User: The target is a DUF2489 domain-containing protein: MATSKLPKEYAQVAAVAEQMLSGQIHYLDGALQLSRLRHAVGAYENDPDFFPFIGINHEIDNLPIPGGFEYADQTLRNQYESEINASVEWAKAHSLHQCQALAERFG

The starting binder is this nanobody: QVQLQESGGGLEQAGDSLRLSCAASGLTDSTYAMGWFRQAPGKEREFVAYIFLSPPSTYYTNSVKGRFTISRDNAKNTVYLQMNSLKPEDTAVYYCARYVDTTDGGRYSSTIYWGQGTQVTVSS

Predicted structure:
């Protein structure tokens, strides 16, 4: 039962999802965090609430900004602003329903 | 009611190609992705490939990248898995999966509907 804990990781999923919905964190940074948190709660491609965030992580992996959007150099972010904004719109179209579902499921 | 019908499985030799089809009947507008999983004897069902439907995007498990291609025919509500350069380790029952947005008592949720599976056997 390696995944039978932790209220801490469950609360992290809910918090990240809620912050994505409210705009307190950048949606792509939140999506990357949710994709990474899936391991702590035992969720994989067969979990339909987490599945879109796995897909988003893979799709934005080809952006030239390593380590996620929040930590990217400001010059690079300015250079790729249009692509990043389009990726946010794309990510929301693929996942906003599931973002709400995760906030409710783990909240 | 949504029904998933896989077809195209069979017996092939290593290096051959095979195309699987998954036709979805009774579709609702709430499908956000379709994909393929596979299950070899004595193993758990494992992810192979998916396609998000709008806008389209694809992803593959590492062991099939460059060999398998998932695609979609929107007019027929059909998803295909083109399997090239088949290997004996690709032997499995292949399941179509449909990812659906749902609500359950007013709460947001999601679910997966599974097909019945089609056997792919690759001999060396």
């Amino acid at each position: 039962m390696a995944t039978s804990k932790l209220p801490k990781e469950y609360a992290q999923v809910a918090a990240v999802a809620e912050q994505m919905l409210s705009g307190q964190i950048h949606y792509l940074d939140g999506a990357l965090q949710l994709s990474r948190l899936r391991h702590a709660v035992g969720a994989y491609e067969n979990d339909p609430d987490f599945f879109p965030f796995i897909g988003i992580n893979h799709e934005i992996d080809n952006l030239p900004i390593p380590g996620g959007f929040e930590y990217a150099d400001q010059t690079l972010r300015n250079q790729y602003e249009s692509e990043i904004n389009a990726s946010v719109e794309w990510a929301k179209a693929h996942s906003l329903h599931q973002c709400q579902a995760l906030a409710e499921r783990f909240g | 009611q949504v029904q998933l019908q896989e077809s195209g499985g069979g017996l092939e030799q290593a290096g051959d190609s095979l195309r699987l089809s998954c036709a979805a009947s009774g579709l609702t507008d709430s499908t956000y992705a379709m994909g393929w999983f596979r299950q070899a004897p004595g193993k758990e069902r494992e992810f192979v490939a998916y396609i998000f439907l709008s806008p389209p995007s694809t992803y593959y498990t590492n062991s099939v990248k460059g060999r398998f291609t998932i695609s979609r025919d929107n007019a027929k509500n059909t998803v295909y898995l083109q399997m090239n350069s088949l290997k004996p380790e690709d032997t499995a029952v292949y399941y179509c999966a449909r990812y659906v947005d749902t609500t359950d008592g007013g709460r947001y949720s999601s679910t997966i509907y599974w097909g019945q599976g089609t056997q792919v056997t690759v001999s060396s």

Model: All structures and outcomes here are computational predictions about the interface, not measurements.

User: What does Tyr99Phe do to the binder?

Model: It is predicted to be harmful. In CDR3, Tyr99 hydrogen-bonds to the backbone of target Glu45 and rests against Pro48 and Phe51. Phenylalanine lacks the hydroxyl and keeps only the Phe51 contact, while binder Phe37 also loses Glu45. In this setting, the hydroxyl may help position the ring.

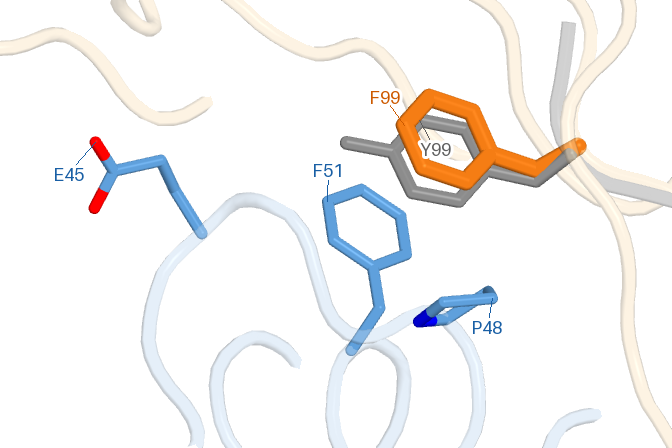
Tyr99Phe, with the old side chain gray, the new one orange and target Glu45, Pro48 and Phe51 blue. Each close-up shows one of several predicted models, with close polar atoms joined by dashes; some don't hold up in repeat predictions, and the text doesn't count them.

User: What about Ala33Gly + Tyr108Gly?

Model: The pair is predicted to be very harmful, leaving no reliable binding pose. Ala33 in CDR1 only grazes target Phe51, whereas Tyr108 in CDR3 lies along the target's helical His97, Gln100, Ala101 and Glu104. Losing that ring is a plausible cause, but neither substitution is tested alone.

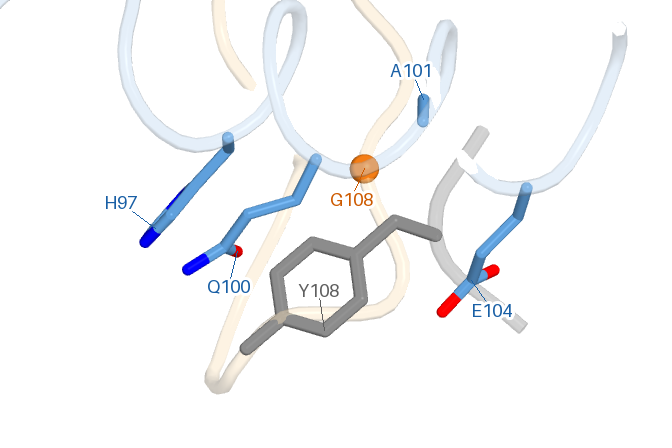
Tyr108Gly beside target His97, Gln100, Ala101 and Glu104.

User: And Tyr59Phe?

Model: This step is predicted to be harmless, with no gain either. Tyr59 in CDR2 touches and hydrogen-bonds to target His58, while phenylalanine merely brushes target Glu59. Contacts gained and lost elsewhere may balance out.

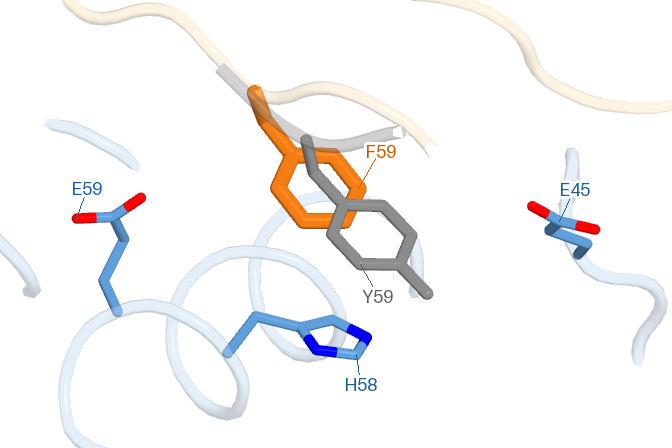
Tyr59Phe near target Glu45, His58 and Glu59.

User: How does Tyr59His compare with the starting design?

Model: It comes out about level, so it is predicted to be harmless. Histidine, a polar ring, preserves both the packing and the hydrogen bond with target His58. The starting sequence remains the best design so far.

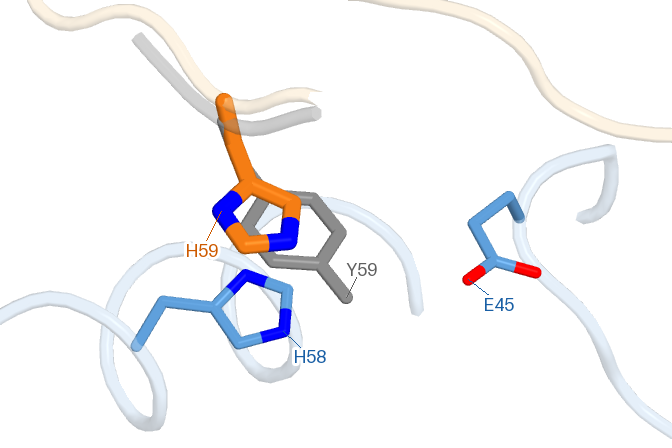
Tyr59His with target Glu45 and His58.

User: What happens with Tyr32Ser?

Model: A very harmful effect is predicted, and the binder cannot be placed with confidence. Tyr32 in CDR1 hydrogen-bonds to the backbone of target Pro48 and contacts Phe51, Pro52 and Gln98. Serine also has a hydroxyl but is probably too short for either job.

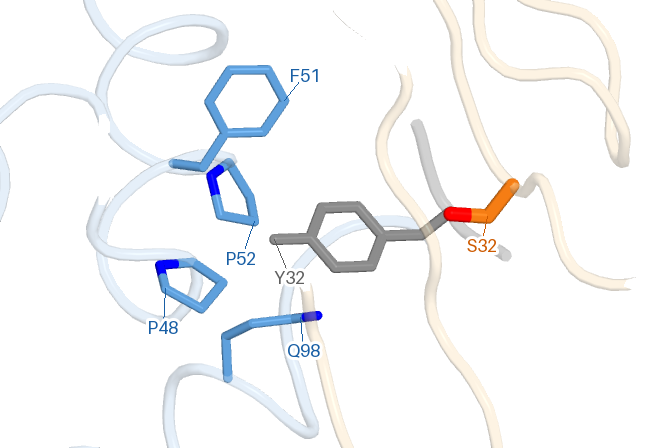
Tyr32Ser among target Pro48, Phe51, Pro52 and Gln98.

User: What about Tyr50Asn + Tyr59Phe?

Model: Together they are predicted to be helpful, and both carry forward. In CDR2, Tyr50 touches target Phe51 and Gly55, while Asn50 keeps only Phe51. Phe59 gives up tyrosine's hydrogen bond but lies against target Phe51, Gly55 and His58.

Since Tyr59Phe alone brings no gain, a smaller residue at 50 may make room for the ring to settle on this helix. Tyr50Asn is not tested alone, so it could also help independently.

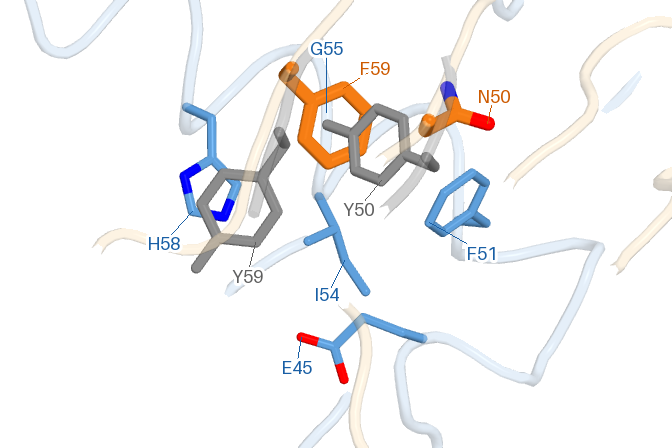
Tyr50Asn + Tyr59Phe facing target Phe51, Gly55 and His58.

User: How does Ile112Leu fare on that design?

Model: It is predicted to be helpful and joins the best design so far. Ile112 in CDR3 now touches only target Pro48, whereas leucine reaches Asn46 too, perhaps because it branches farther from the backbone. Elsewhere, binder Ser57 gains a hydrogen bond to target Glu59, and binder Trp114 loses Asn46.

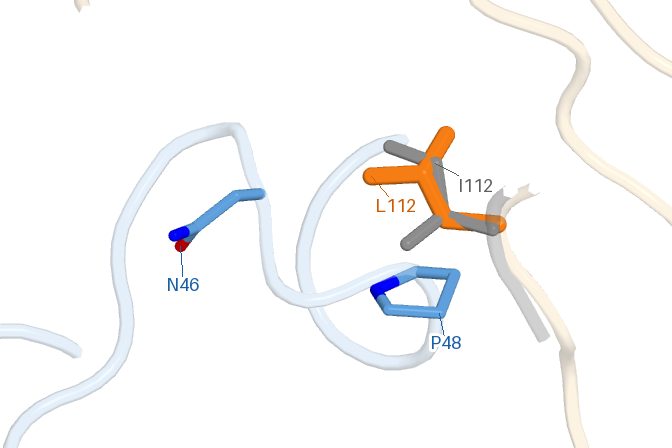
Ile112Leu next to target Asn46 and Pro48.

User: And Ser109Lys?

Model: The prediction is that it is very harmful. The backbone of Ser109 in CDR3 hydrogen-bonds to target His97. Lysine loses that bond and only skims target Asp49, despite their opposite charges. Binder Tyr99 and Ser57 also lose their bonds to target Glu45 and Glu59, suggesting that the long side chain disturbs the wider fit.

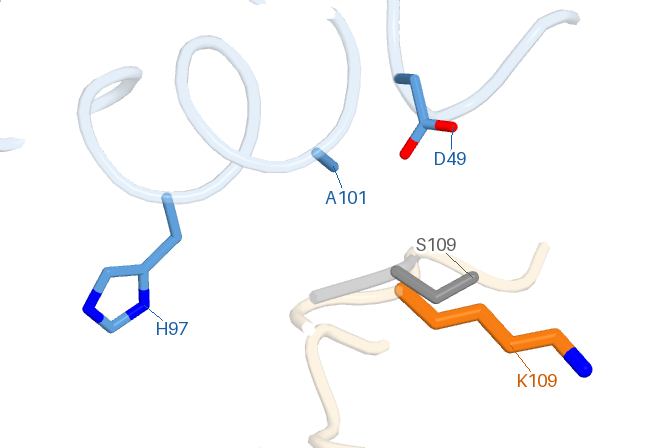
Ser109Lys near target Asp49, His97 and Ala101.

User: What does Pro55Thr do?

Model: This substitution is predicted to be strongly harmful. Pro55 in CDR2 sits against target Trp90 and His94, with a backbone hydrogen bond to the latter. Threonine retains only Trp90, the binder shifts, and its Phe47, Phe52 and Ser57 lose contacts. Proline's rigidity probably holds the loop in a suitable shape.

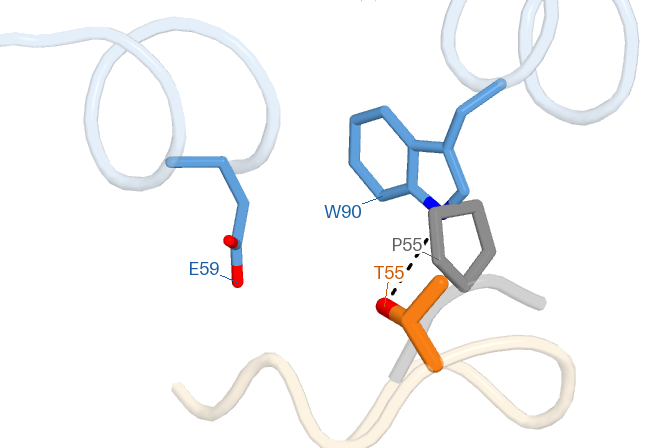
Pro55Thr by target Glu59 and Trp90, with the old binder laid onto the new pose.

User: What about Tyr99Phe on the best design so far?

Model: Here it is predicted to be helpful, and it is kept. The hydrogen bond to target Glu45 disappears as in the first step, but this time the ring holds both Pro48 and Phe51. The backbone of binder Phe47 now bonds to Glu45, binder Ser57 switches its hydrogen bond from target Glu59 to Trp90, and binder Trp114 regains target Asn46, although binder Phe37 and Phe52 lose some packing. The intervening substitutions seem to make the hydroxyl dispensable, so one substitution can have opposite effects in different surroundings.

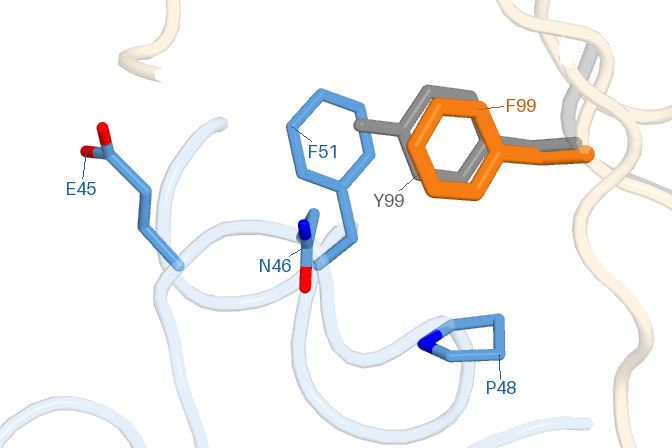
Tyr99Phe with target Glu45, Asn46, Pro48 and Phe51.

User: How about Ser57Pro?

Model: Proline there is predicted to be very harmful. It touches target Trp90 and Glu59 but cannot make serine's hydrogen bond to Trp90. Although CDR2 gains other contacts, Thr102 and Tyr108 in CDR3 lose backbone bonds to target His97 and Glu104. Constraining one loop may unsettle another.

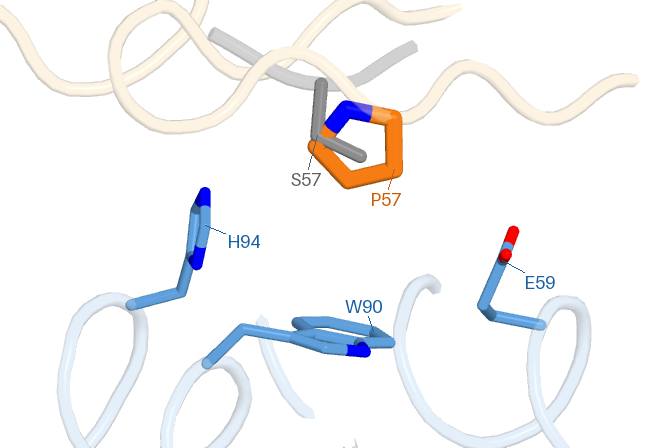
Ser57Pro beside target Glu59, Trp90 and His94.

User: And Phe59Thr?

Model: A large harmful change is predicted. Threonine keeps target Gly55 but trades the ring's contacts with Phe51 and His58 for Glu59 and Trp90, and binder Thr102 again loses its bond to target His97. With Asn50 in place, this patch appears to need a broad ring to cover it.

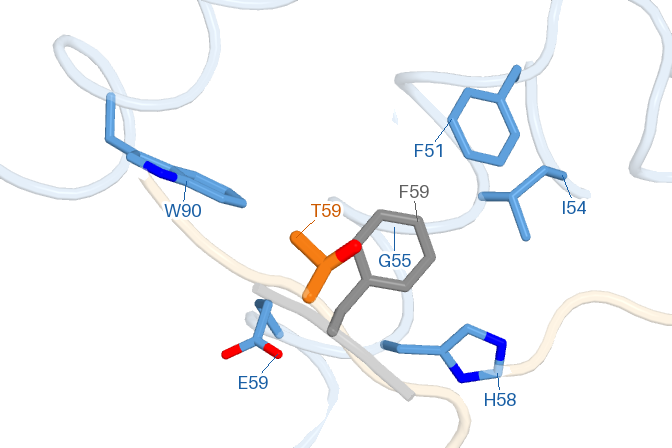
Phe59Thr among target Phe51, Gly55, His58, Glu59 and Trp90.

User: What comes of Thr111Trp?

Model: It is predicted to be severely harmful, with no dependable pose. Thr111 in CDR3 makes only glancing contact with target Pro48, so lost contacts do not explain the result. Tryptophan may simply be too bulky.

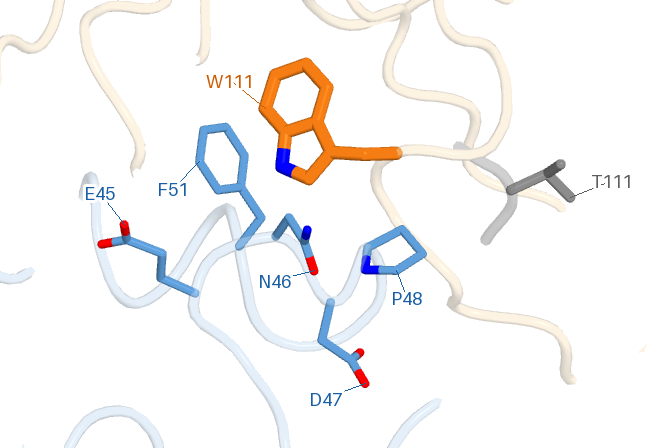
Thr111Trp laid onto the earlier design's pose, near target Asn46, Asp47 and Pro48.

User: What about Ser110Gly?

Model: This step is predicted to be very harmful. Ser110 in CDR3 nestles against target Pro48 and Asp49, hydrogen-bonding to Asp49, Gln98 and the Pro48 backbone. Glycine keeps only its own backbone bond to Asp49. Losing the hydroxyl probably dismantles this polar network, and added flexibility may loosen the loop.

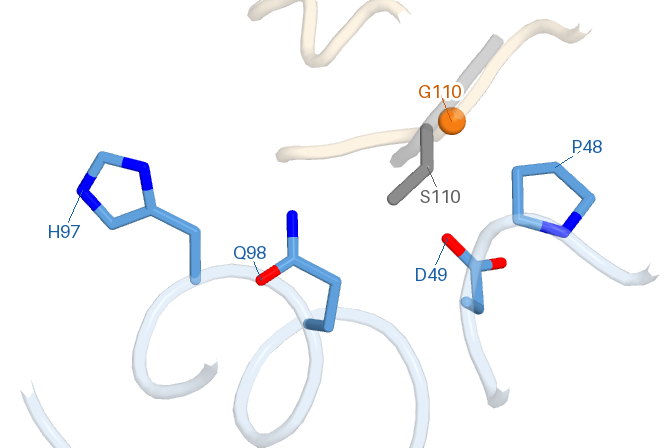
Ser110Gly with target Pro48, Asp49, His97 and Gln98.

User: How does Ser57Ile fare?

Model: The predicted effect is very harmful, and no convincing complex emerges. Isoleucine is larger than serine and cannot reproduce its hydrogen bond to target Trp90. Together with Ser57Pro, this suggests that the position suits a small polar residue.

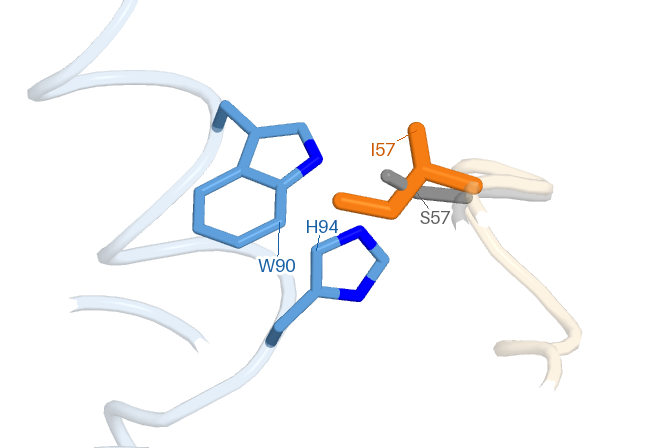
Ser57Ile laid onto the earlier design's pose, beside target Trp90 and His94.

User: And Phe52Ser?

Model: It is predicted to be highly harmful, leaving the binder's placement uncertain. Phe52 in CDR2 spans target Pro52, Gly55, Trp90 and His94. Serine probably cannot fill that largely nonpolar space.

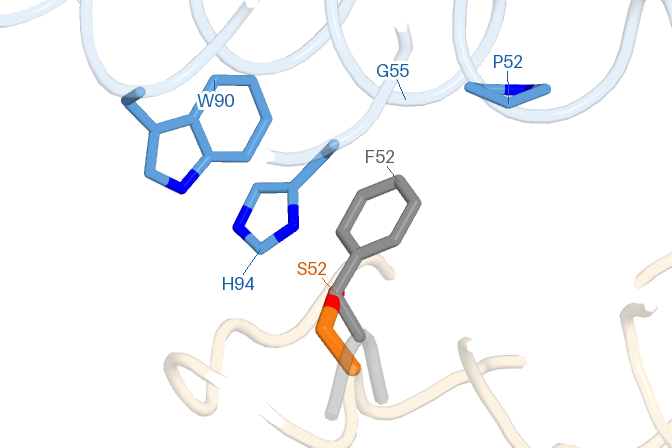
Phe52Ser laid onto the earlier design's pose, among target Pro52, Gly55, Trp90 and His94.

User: Which design is best overall?

Model: The one carrying Tyr50Asn + Tyr59Phe + Tyr99Phe + Ile112Leu is predicted to be far better than the start, with a confidently modelled interface.

Its sequence is: QVQLQESGGGLEQAGDSLRLSCAASGLTDSTYAMGWFRQAPGKEREFVANIFLSPPSTFYTNSVKGRFTISRDNAKNTVYLQMNSLKPEDTAVYYCARFVDTTDGGRYSSTLYWGQGTQVTVSS

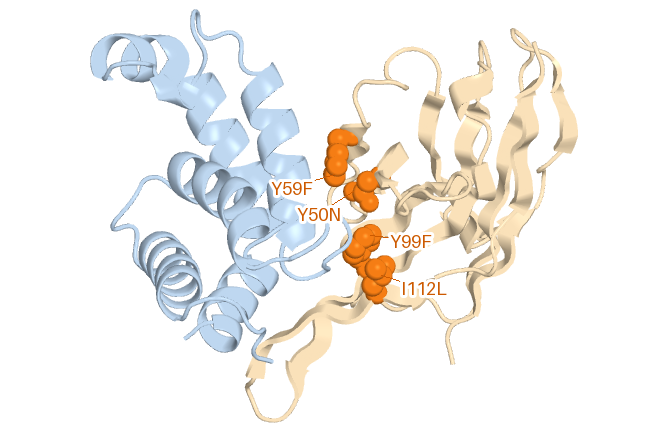
The final complex, with the target pale blue, the binder pale orange and the substituted side chains as orange spheres.

User: What does this target want from a binder?

Model: The predictions favor aromatic and nonpolar cover over the target's Pro48, Phe51, Pro52 and Gly55, supplied by binder Tyr32, Phe52, Phe59, Phe99 and Leu112. Context matters: Phe59 is favored together with the smaller Asn50, and Phe99 only with the other kept substitutions present.

Near target Trp90 and His94, they favor a rigid Pro55 and a small, polar Ser57 in the binder. In CDR3, they favor serines at 109 and 110 for hydrogen bonding around target Asp49, His97 and Gln98, and probably the Tyr108 ring along the helix.

They argue against shrinking the binder's rings at 32, 52 and 59 to small side chains, removing the hydroxyl at 57 or 110, and adding bulk at 109 or 111.